# Fitting a nanobody to a nuclear transport factor 2 family protein

The surface this nanobody covers is part helix, part exposed strand, with a loop leading into the strand. It belongs to a nuclear transport factor 2 family protein from Gammaproteobacteria.

Target sequence: MCKQQDQADFQRVTDVVQRYFTGLHHGDSQLLSSIFHPDAYLKAPQLRRGLAEWLSLVEQRAKPIDNGDSFDYQILSIDVIGQQAMVKVLCPLLGRTYIDFLGLLYEDQQWRIVNKMYADIE

Starting nanobody: EVQLVESGGGLVQPGGSLTLSCAASGSISSMNRLAWYRQAPGKKRELVAGILSNGRTNYMDSVKGRFTISRDNAKNSVYLQMNSLRAEDTAVYYCAAFRIRIDERPYWGQGTLVTVSS

This is the structural model for those sequences.
């Protein structure tokens, strides 16, 4: 039986996604590590990248804040059902525009991202 | 902490118009983005329109040309002008406010119901 969805869960999921945007903007791998599950994967066609590899890439690349990039990330939709969520976001990041599909689970008294599937749309 | 209160929802005929208002209990001038979202029963909550602090706007495709988002910082309010309404626009509409600062959470209103029906 699924836990009944309420406004507090929308708020908590939204809080995690906002920290995801902040982590991306600042290139803050510690913040990102705190909101991703250790077993999380990033995925695109022909690509499966574990969390540790992705965090290393985040540390090595330019930081949007240092480039003077605008903070233009957006939540496009939020679906929360029981202890699971899917959030679609728009991420204009380092000169490209991505759509991310973030899968989240509520485990160990916290919401964490367990899956980031993404598309470069320009 | 900022409270957001939506108003202006109601029953309207297809092709009609409606203006939604969102009043904030505090200053909205420090908000990076203000937005309207909507959620029909059993559906996901989806972005309808957003407006940045610099005035830039964006809209979901199905409402472009019909809906206009605006903000009035002096009145601490954000608005959604909805024209040429369709049955598919029926939903609870939520006002949301987002800040840049890492230690502040987004704010959501309680929602206002819009019903487009003959």
């Amino acid at each position: 039986m699924c836990k009944q969805q309420d406004q507090a869960d929308f708020q908590r999921v939204t809080d995690v996604v906002q920290r995801y945007f902040t982590g991306l903007h600042h290139g803050d791998s510690q913040l990102l590590s705190s909101i991703f599950h250790p077993d999380a994967y990033l995925k695109a066609p022909q690509l499966r990248r574990g969390l540790a590899e992705w965090l290393s890439l985040v540390e090595q690349r330019a930081k949007p804040i240092d480039n003077g990039d605008s903070f233009d990330y957006q939540i496009l939709s939020i679906d929360v059902i029981g202890q699971q969520a899917m959030v679609k976001v728009l991420c204009p990041l380092l000169g490209r525009t991505y759509i991310d599909f973030l899968g989240l689970l509520y485990e160990d008294q916290q919401w964490r991202i367990v899956n980031k599937m993404y598309a470069d749309i320009e | 902490e900022v409270q957001l209160v939506e108003s202006g929802g109601g029953l309207v005929q297809p092709g009609g118009s409606l203006t939604l208002s969102c009043a904030a209990s505090g200053s909205i001038s420090s908000m990076n983005r203000l937005a309207w979202y909507r959620q029909a029963p059993g559906k996901k909550r989806e972005l309808v329109a957003g407006i940045l602090s610099n005035g830039r706007t964006n809209y979901m495709d199905s409402v472009k040309g019909r809906f206009t988002i605006s903000r009035d910082n002096a009145k601490n309010s954000v608005y959604l002008q909805m024209n040429s309404l369709r049955a598919e626009d029926t939903a609870v509409y939520y006002c949301a406010a987002f800040r840049i600062r890492i230690d502040e959470r987004p704010y959501w209103g309680q929602g206002t119901l819009v019903t487009v029906s003959s």

Numbering runs sequentially along each chain, not by an antibody scheme. The binder's framework residues Y37, R45 and L47 hydrogen-bond to the target's strand backbone at I75, I78 and L76. CDR1 and CDR2 meet near target Q74, while CDR3 lies across the helical face and reaches target F71. All structures and binding outcomes here are computed, not measured.

## Step 1: R33Y and R99F

Bottom line on R33Y with R99F: far poorer predicted binding. Initially, binder R33 rests against and hydrogen-bonds to target Q74, and the R99 backbone bonds to target Q18. The variant has no reliable placement, and neither change can be singled out. The starting design remains the current lead.

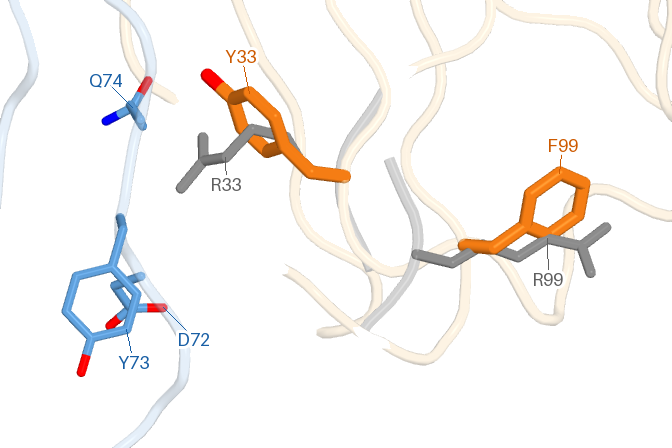
R33Y and R99F on the earlier pose, with old side chains gray, new ones orange, and target D72, Y73 and Q74 blue. These views use one predicted model apiece and draw its polar contacts as dashes; a bond that most other predictions lack is treated as absent in the text.

## Step 2: I100P and I102L

Following I100P and I102L, predicted affinity increases over the current lead. Binder position 100 gives up target F71, and 102 trades packing against target T22 and L31 for a graze of H26. Binder R45 gains packing on target I78, but these contacts hardly explain the improvement. Both changes carry forward.

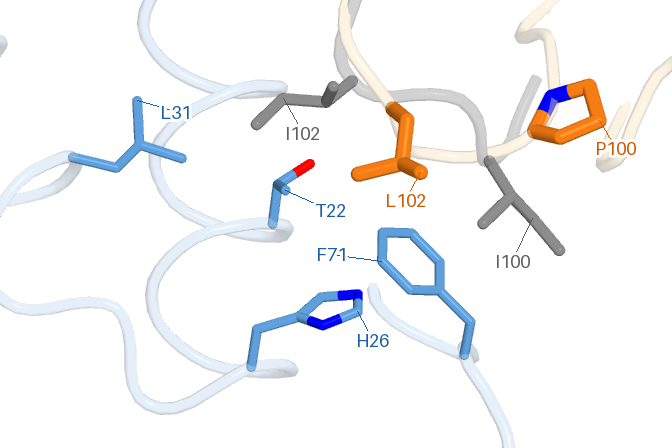
I100P and I102L with target T22, H26, L31 and F71.

## Step 3: R101S

The binder is modified through R101S, and its modelled affinity falls. Arginine and serine both merely brush target T22, so the local contacts offer no explanation. Binder R45 also loses its packing on target I78. R101 stays.

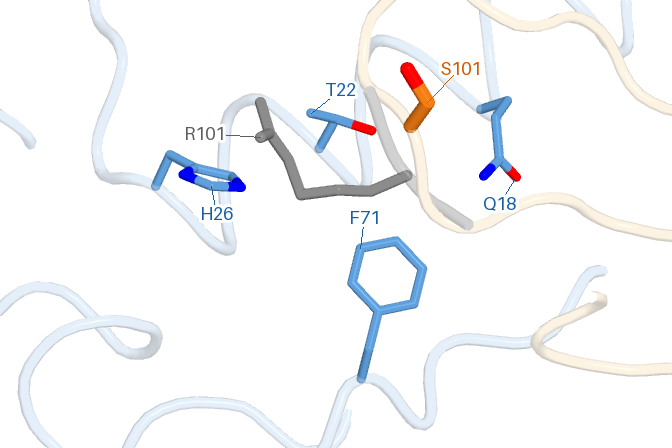
R101S with target Q18, T22, H26 and F71.

## Step 4: S29F and R101G

The S29F and R101G variant is predicted to be less able to bind. Binder position 29 has no lasting contact either way, 101 still grazes target T22, and R45 again loses packing on target I78. The cause is unclear, and neither change is kept.

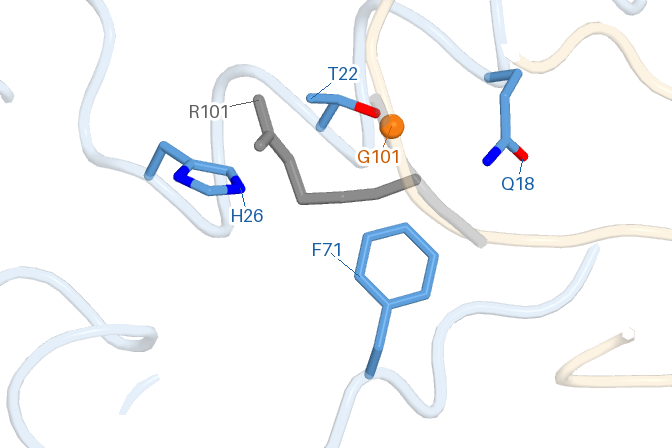
R101G with target Q18, T22, H26 and F71.

## Step 5: R101S and P106K

The verdict on R101S with P106K: much poorer predicted binding, with no trustworthy pose. In the current lead, binder P106 nestles against target T14, D15 and Q18, its backbone bonded to Q11. Losing that fit probably adds to the cost of R101S alone.

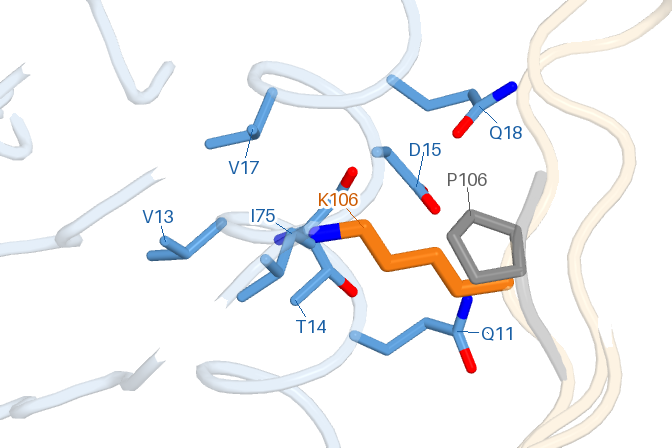
P106K on the earlier pose, with target Q11, T14, D15 and Q18.

## Step 6: P106R

After P106R, computed affinity decreases sharply against the current lead, and the binder cannot be placed with confidence. This isolates position 106. Proline's compact ring likely suits the target helix while holding the CDR3 backbone in shape, which a long, flexible arginine cannot do.

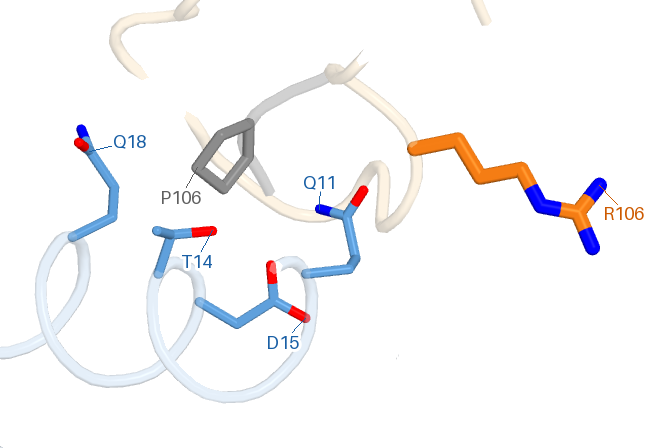
P106R on the earlier pose, with target Q11, T14, D15 and Q18.

## Step 7: R33S and R56Y

The binder takes R33S and R56Y, and its predicted affinity falls steeply, leaving no dependable pose. Binder R56, originally salt-bridged to target D72, only skims it in the current lead. Serine is probably too short to replace R33 against target Q74, though the changes are not separated.

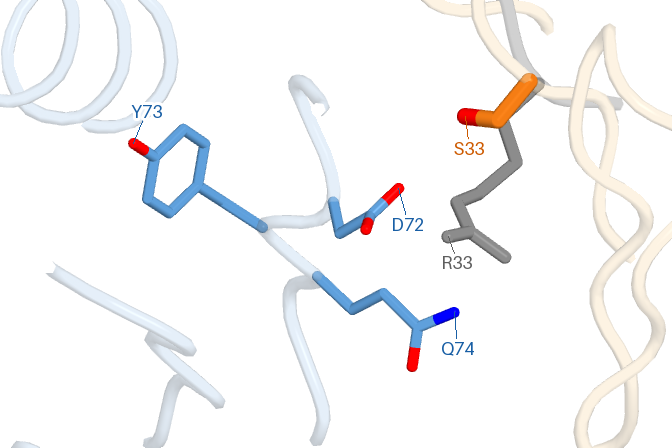
R33S with target D72, Y73 and Q74.

## Step 8: R33K and N58D

R33K with N58D is expected to leave the binder far less able to bind. Lysine keeps the charge but leaves target Q74 for the Y73 backbone, while binder D58 still bonds to Q74. Arginine's forked head may matter, or the new negative charge may hurt.

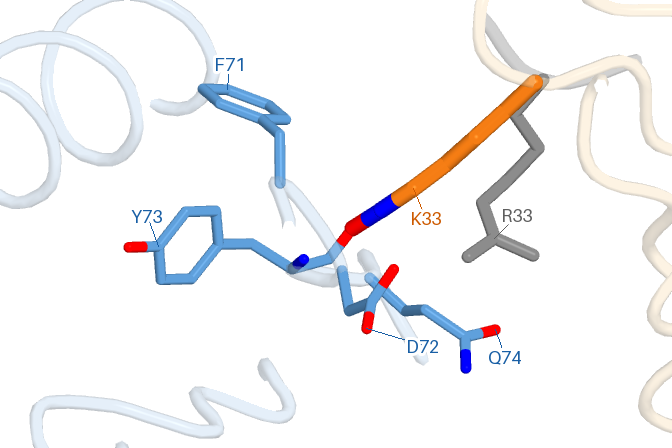
R33K with target F71, D72, Y73 and Q74.

## Step 9: D103R

Bottom line on D103R: improved predicted binding, and this becomes the current lead. Neither residue holds a steady target contact, so the charge reversal may act through longer-range electrostatics. Binder R45 loses its packing on target I78 here too, making that contact a poor guide to outcomes.

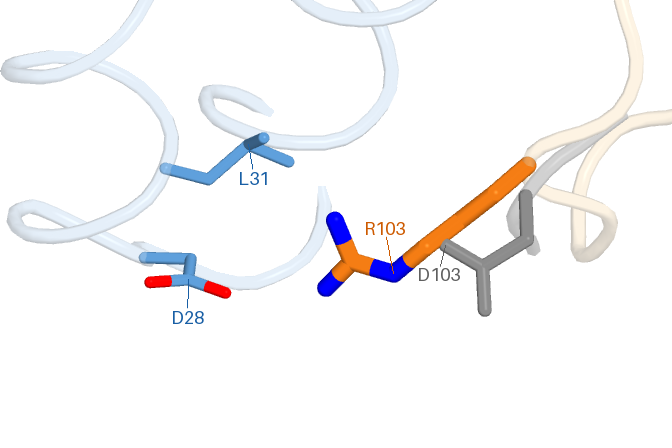
D103R with target D28 and L31.

## Step 10: R33Y and P100I

Following R33Y and P100I, modelled affinity decreases greatly, and no convincing pose emerges. In the current lead, binder P100 only grazes target Q18, T22 and F71, whereas R33 bonds to target Q74. The tyrosine, shared with step 1, is the likelier cause.

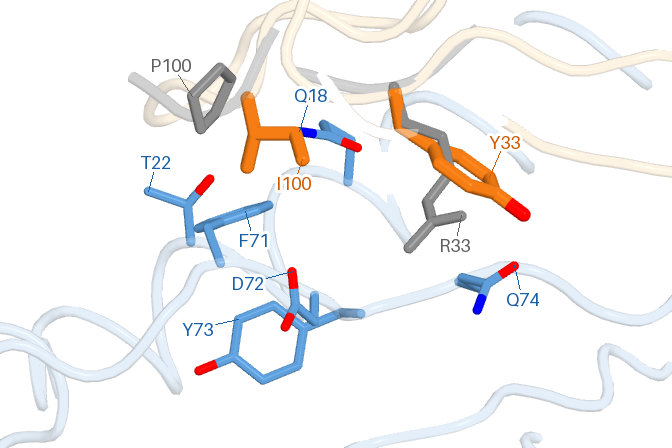
R33Y and P100I on the earlier pose, with target Q18, T22, F71 and Q74.

## Step 11: R33Q and R103D

The binder is altered by R33Q and R103D, and its predicted affinity falls. Glutamine preserves the bond and packing with target Q74 and adds a bond to the Y73 backbone. R103D, still without steady contact, undoes step 9 and could account for the decline.

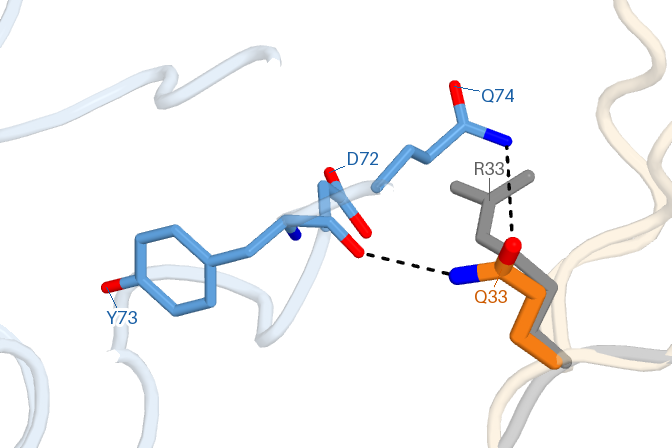
R33Q with target D72, Y73 and Q74.

## Step 12: P100I and R101G

The P100I and R101G variant is predicted to be far better able to bind, and becomes the current lead. Isoleucine replaces proline's glancing contacts with packing on target F71, while glycine brushes target T22. Both changes appeared in losing variants, so context seems to matter: perhaps glycine's flexibility helps seat the isoleucine against the aromatic ring.

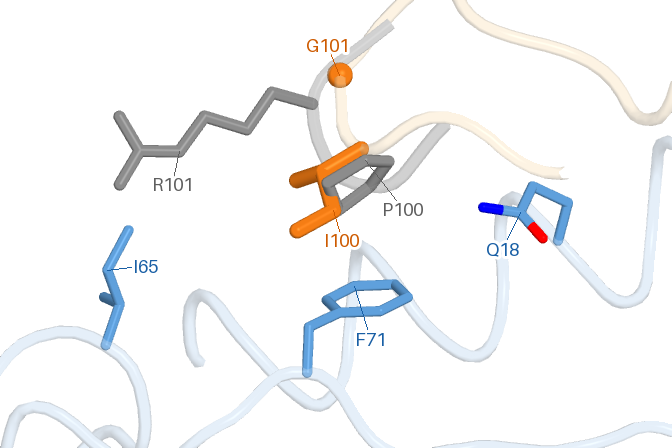
P100I and R101G with target Q18, I65 and F71.

## Step 13: N58S and E104R

The verdict on N58S with E104R: poorer predicted binding. The shorter serine loses the hydrogen bond to target Q74. Binder position 104 grazes target Q18 either way, but its neighbour R105 loses packing and a salt bridge with target D15. Either change could be responsible.

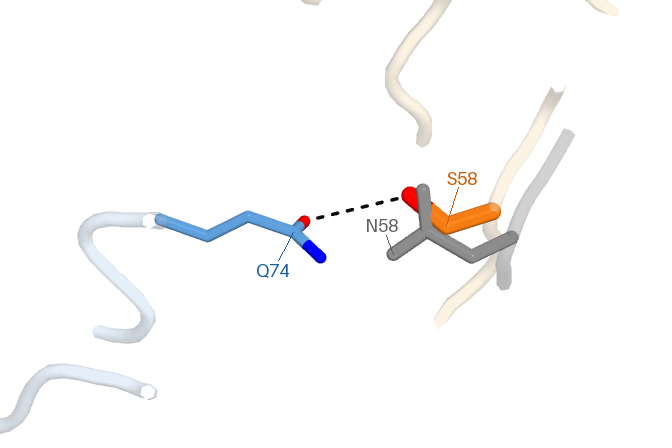
N58S with target Q74.

## Step 14: R33L

After R33L, predicted affinity decreases steeply relative to the current lead. Leucine's side chain cannot hydrogen-bond to target Q74 and finds no stable contact. The pose shifts, and binder W108 comes off target I78, suggesting that R33 helps position the whole nanobody.

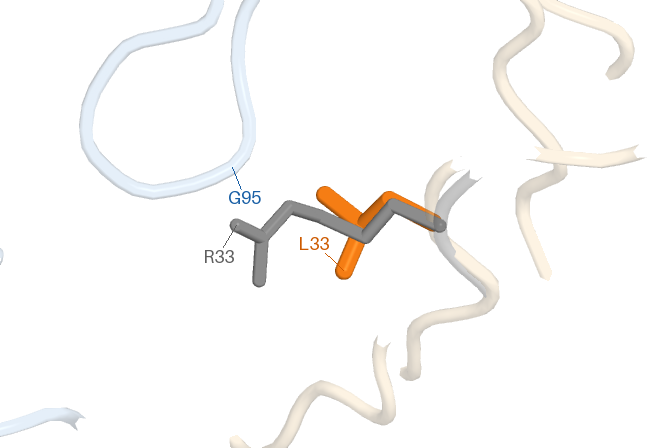
R33L with target G95, the old binder laid onto the new pose.

## Step 15: R33E and I100N

The binder receives R33E and I100N, and its computed affinity plunges, with the pose left uncertain. One change reverses the charge facing target Q74, and the other puts a polar amide where isoleucine lay against target F71. Both plausibly hurt.

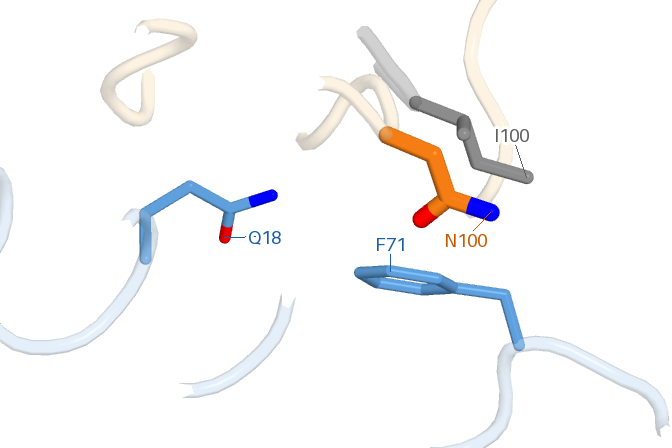
I100N on the earlier pose, with target Q18 and F71.

## Step 16: N58A and G101H

N58A with G101H is expected to leave the binder much less able to bind. Alanine gives up the hydrogen bond to target Q74. Histidine loses glycine's faint touch on target T22 and may restrict the loop, but their shares of the loss are unknown.

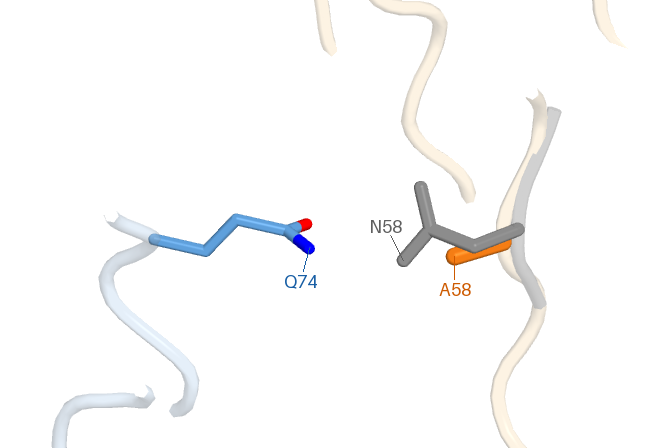
N58A with target Q74.

## Step 17: R33Y and P106Y

Bottom line on R33Y with P106Y: far poorer predicted binding, and no credible placement. Bulky rings replace both the arginine at target Q74 and the proline against the target helix, two positions already sensitive to single changes.

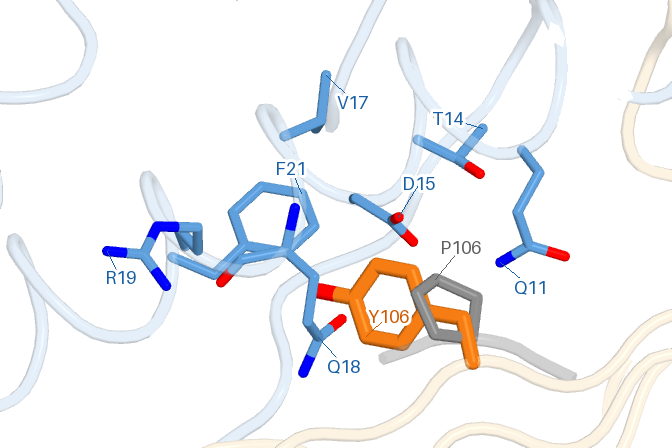
P106Y on the earlier pose, with target Q11, T14, D15 and Q18.

## Step 18: N32S and L102I

Following N32S and L102I, predicted affinity is roughly maintained, and the current lead stays. Serine drops binder N32's hydrogen bond to the target F71 backbone, while isoleucine rests on target T22 as leucine does. That bond appears dispensable here.

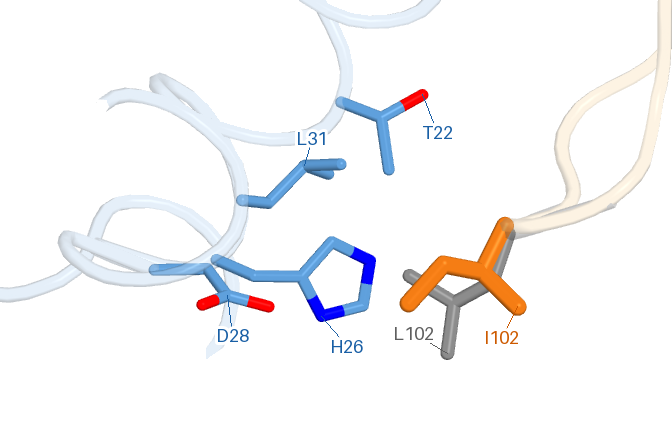
L102I with target T22, H26, D28 and L31.

## What this target wants

The best design comes from step 12. It differs from the start by R101G, I102L and D103R, and is predicted to bind far better.

Final nanobody: EVQLVESGGGLVQPGGSLTLSCAASGSISSMNRLAWYRQAPGKKRELVAGILSNGRTNYMDSVKGRFTISRDNAKNSVYLQMNSLRAEDTAVYYCAAFRIGLRERPYWGQGTLVTVSS

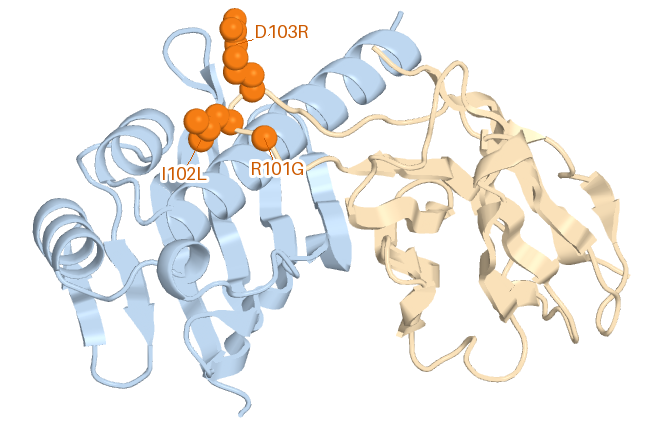
The final complex, with the target pale blue, the binder pale orange, and side chains differing from the start as orange spheres.

The predictions favor arginine at binder position 33, against target Q74, and proline at 106, against the helix. Glutamine at 33 also keeps the Q74 contacts, but every other replacement tried at either position accompanies a large predicted loss and is best avoided. Asparagine at binder 58 seems preferred as a second partner for Q74, though only paired changes test it.

In CDR3, the predictions favor hydrophobic I100 on target F71 combined with flexible G101, leucine or isoleucine at 102 on target T22, and arginine over aspartate at 103. Binder R105 supplies a salt bridge to target D15, while framework Y37, R45, L47 and W108 line the target strand with hydrogen bonds or packing. These five are never varied, so the case for keeping them rests on their modelled contacts.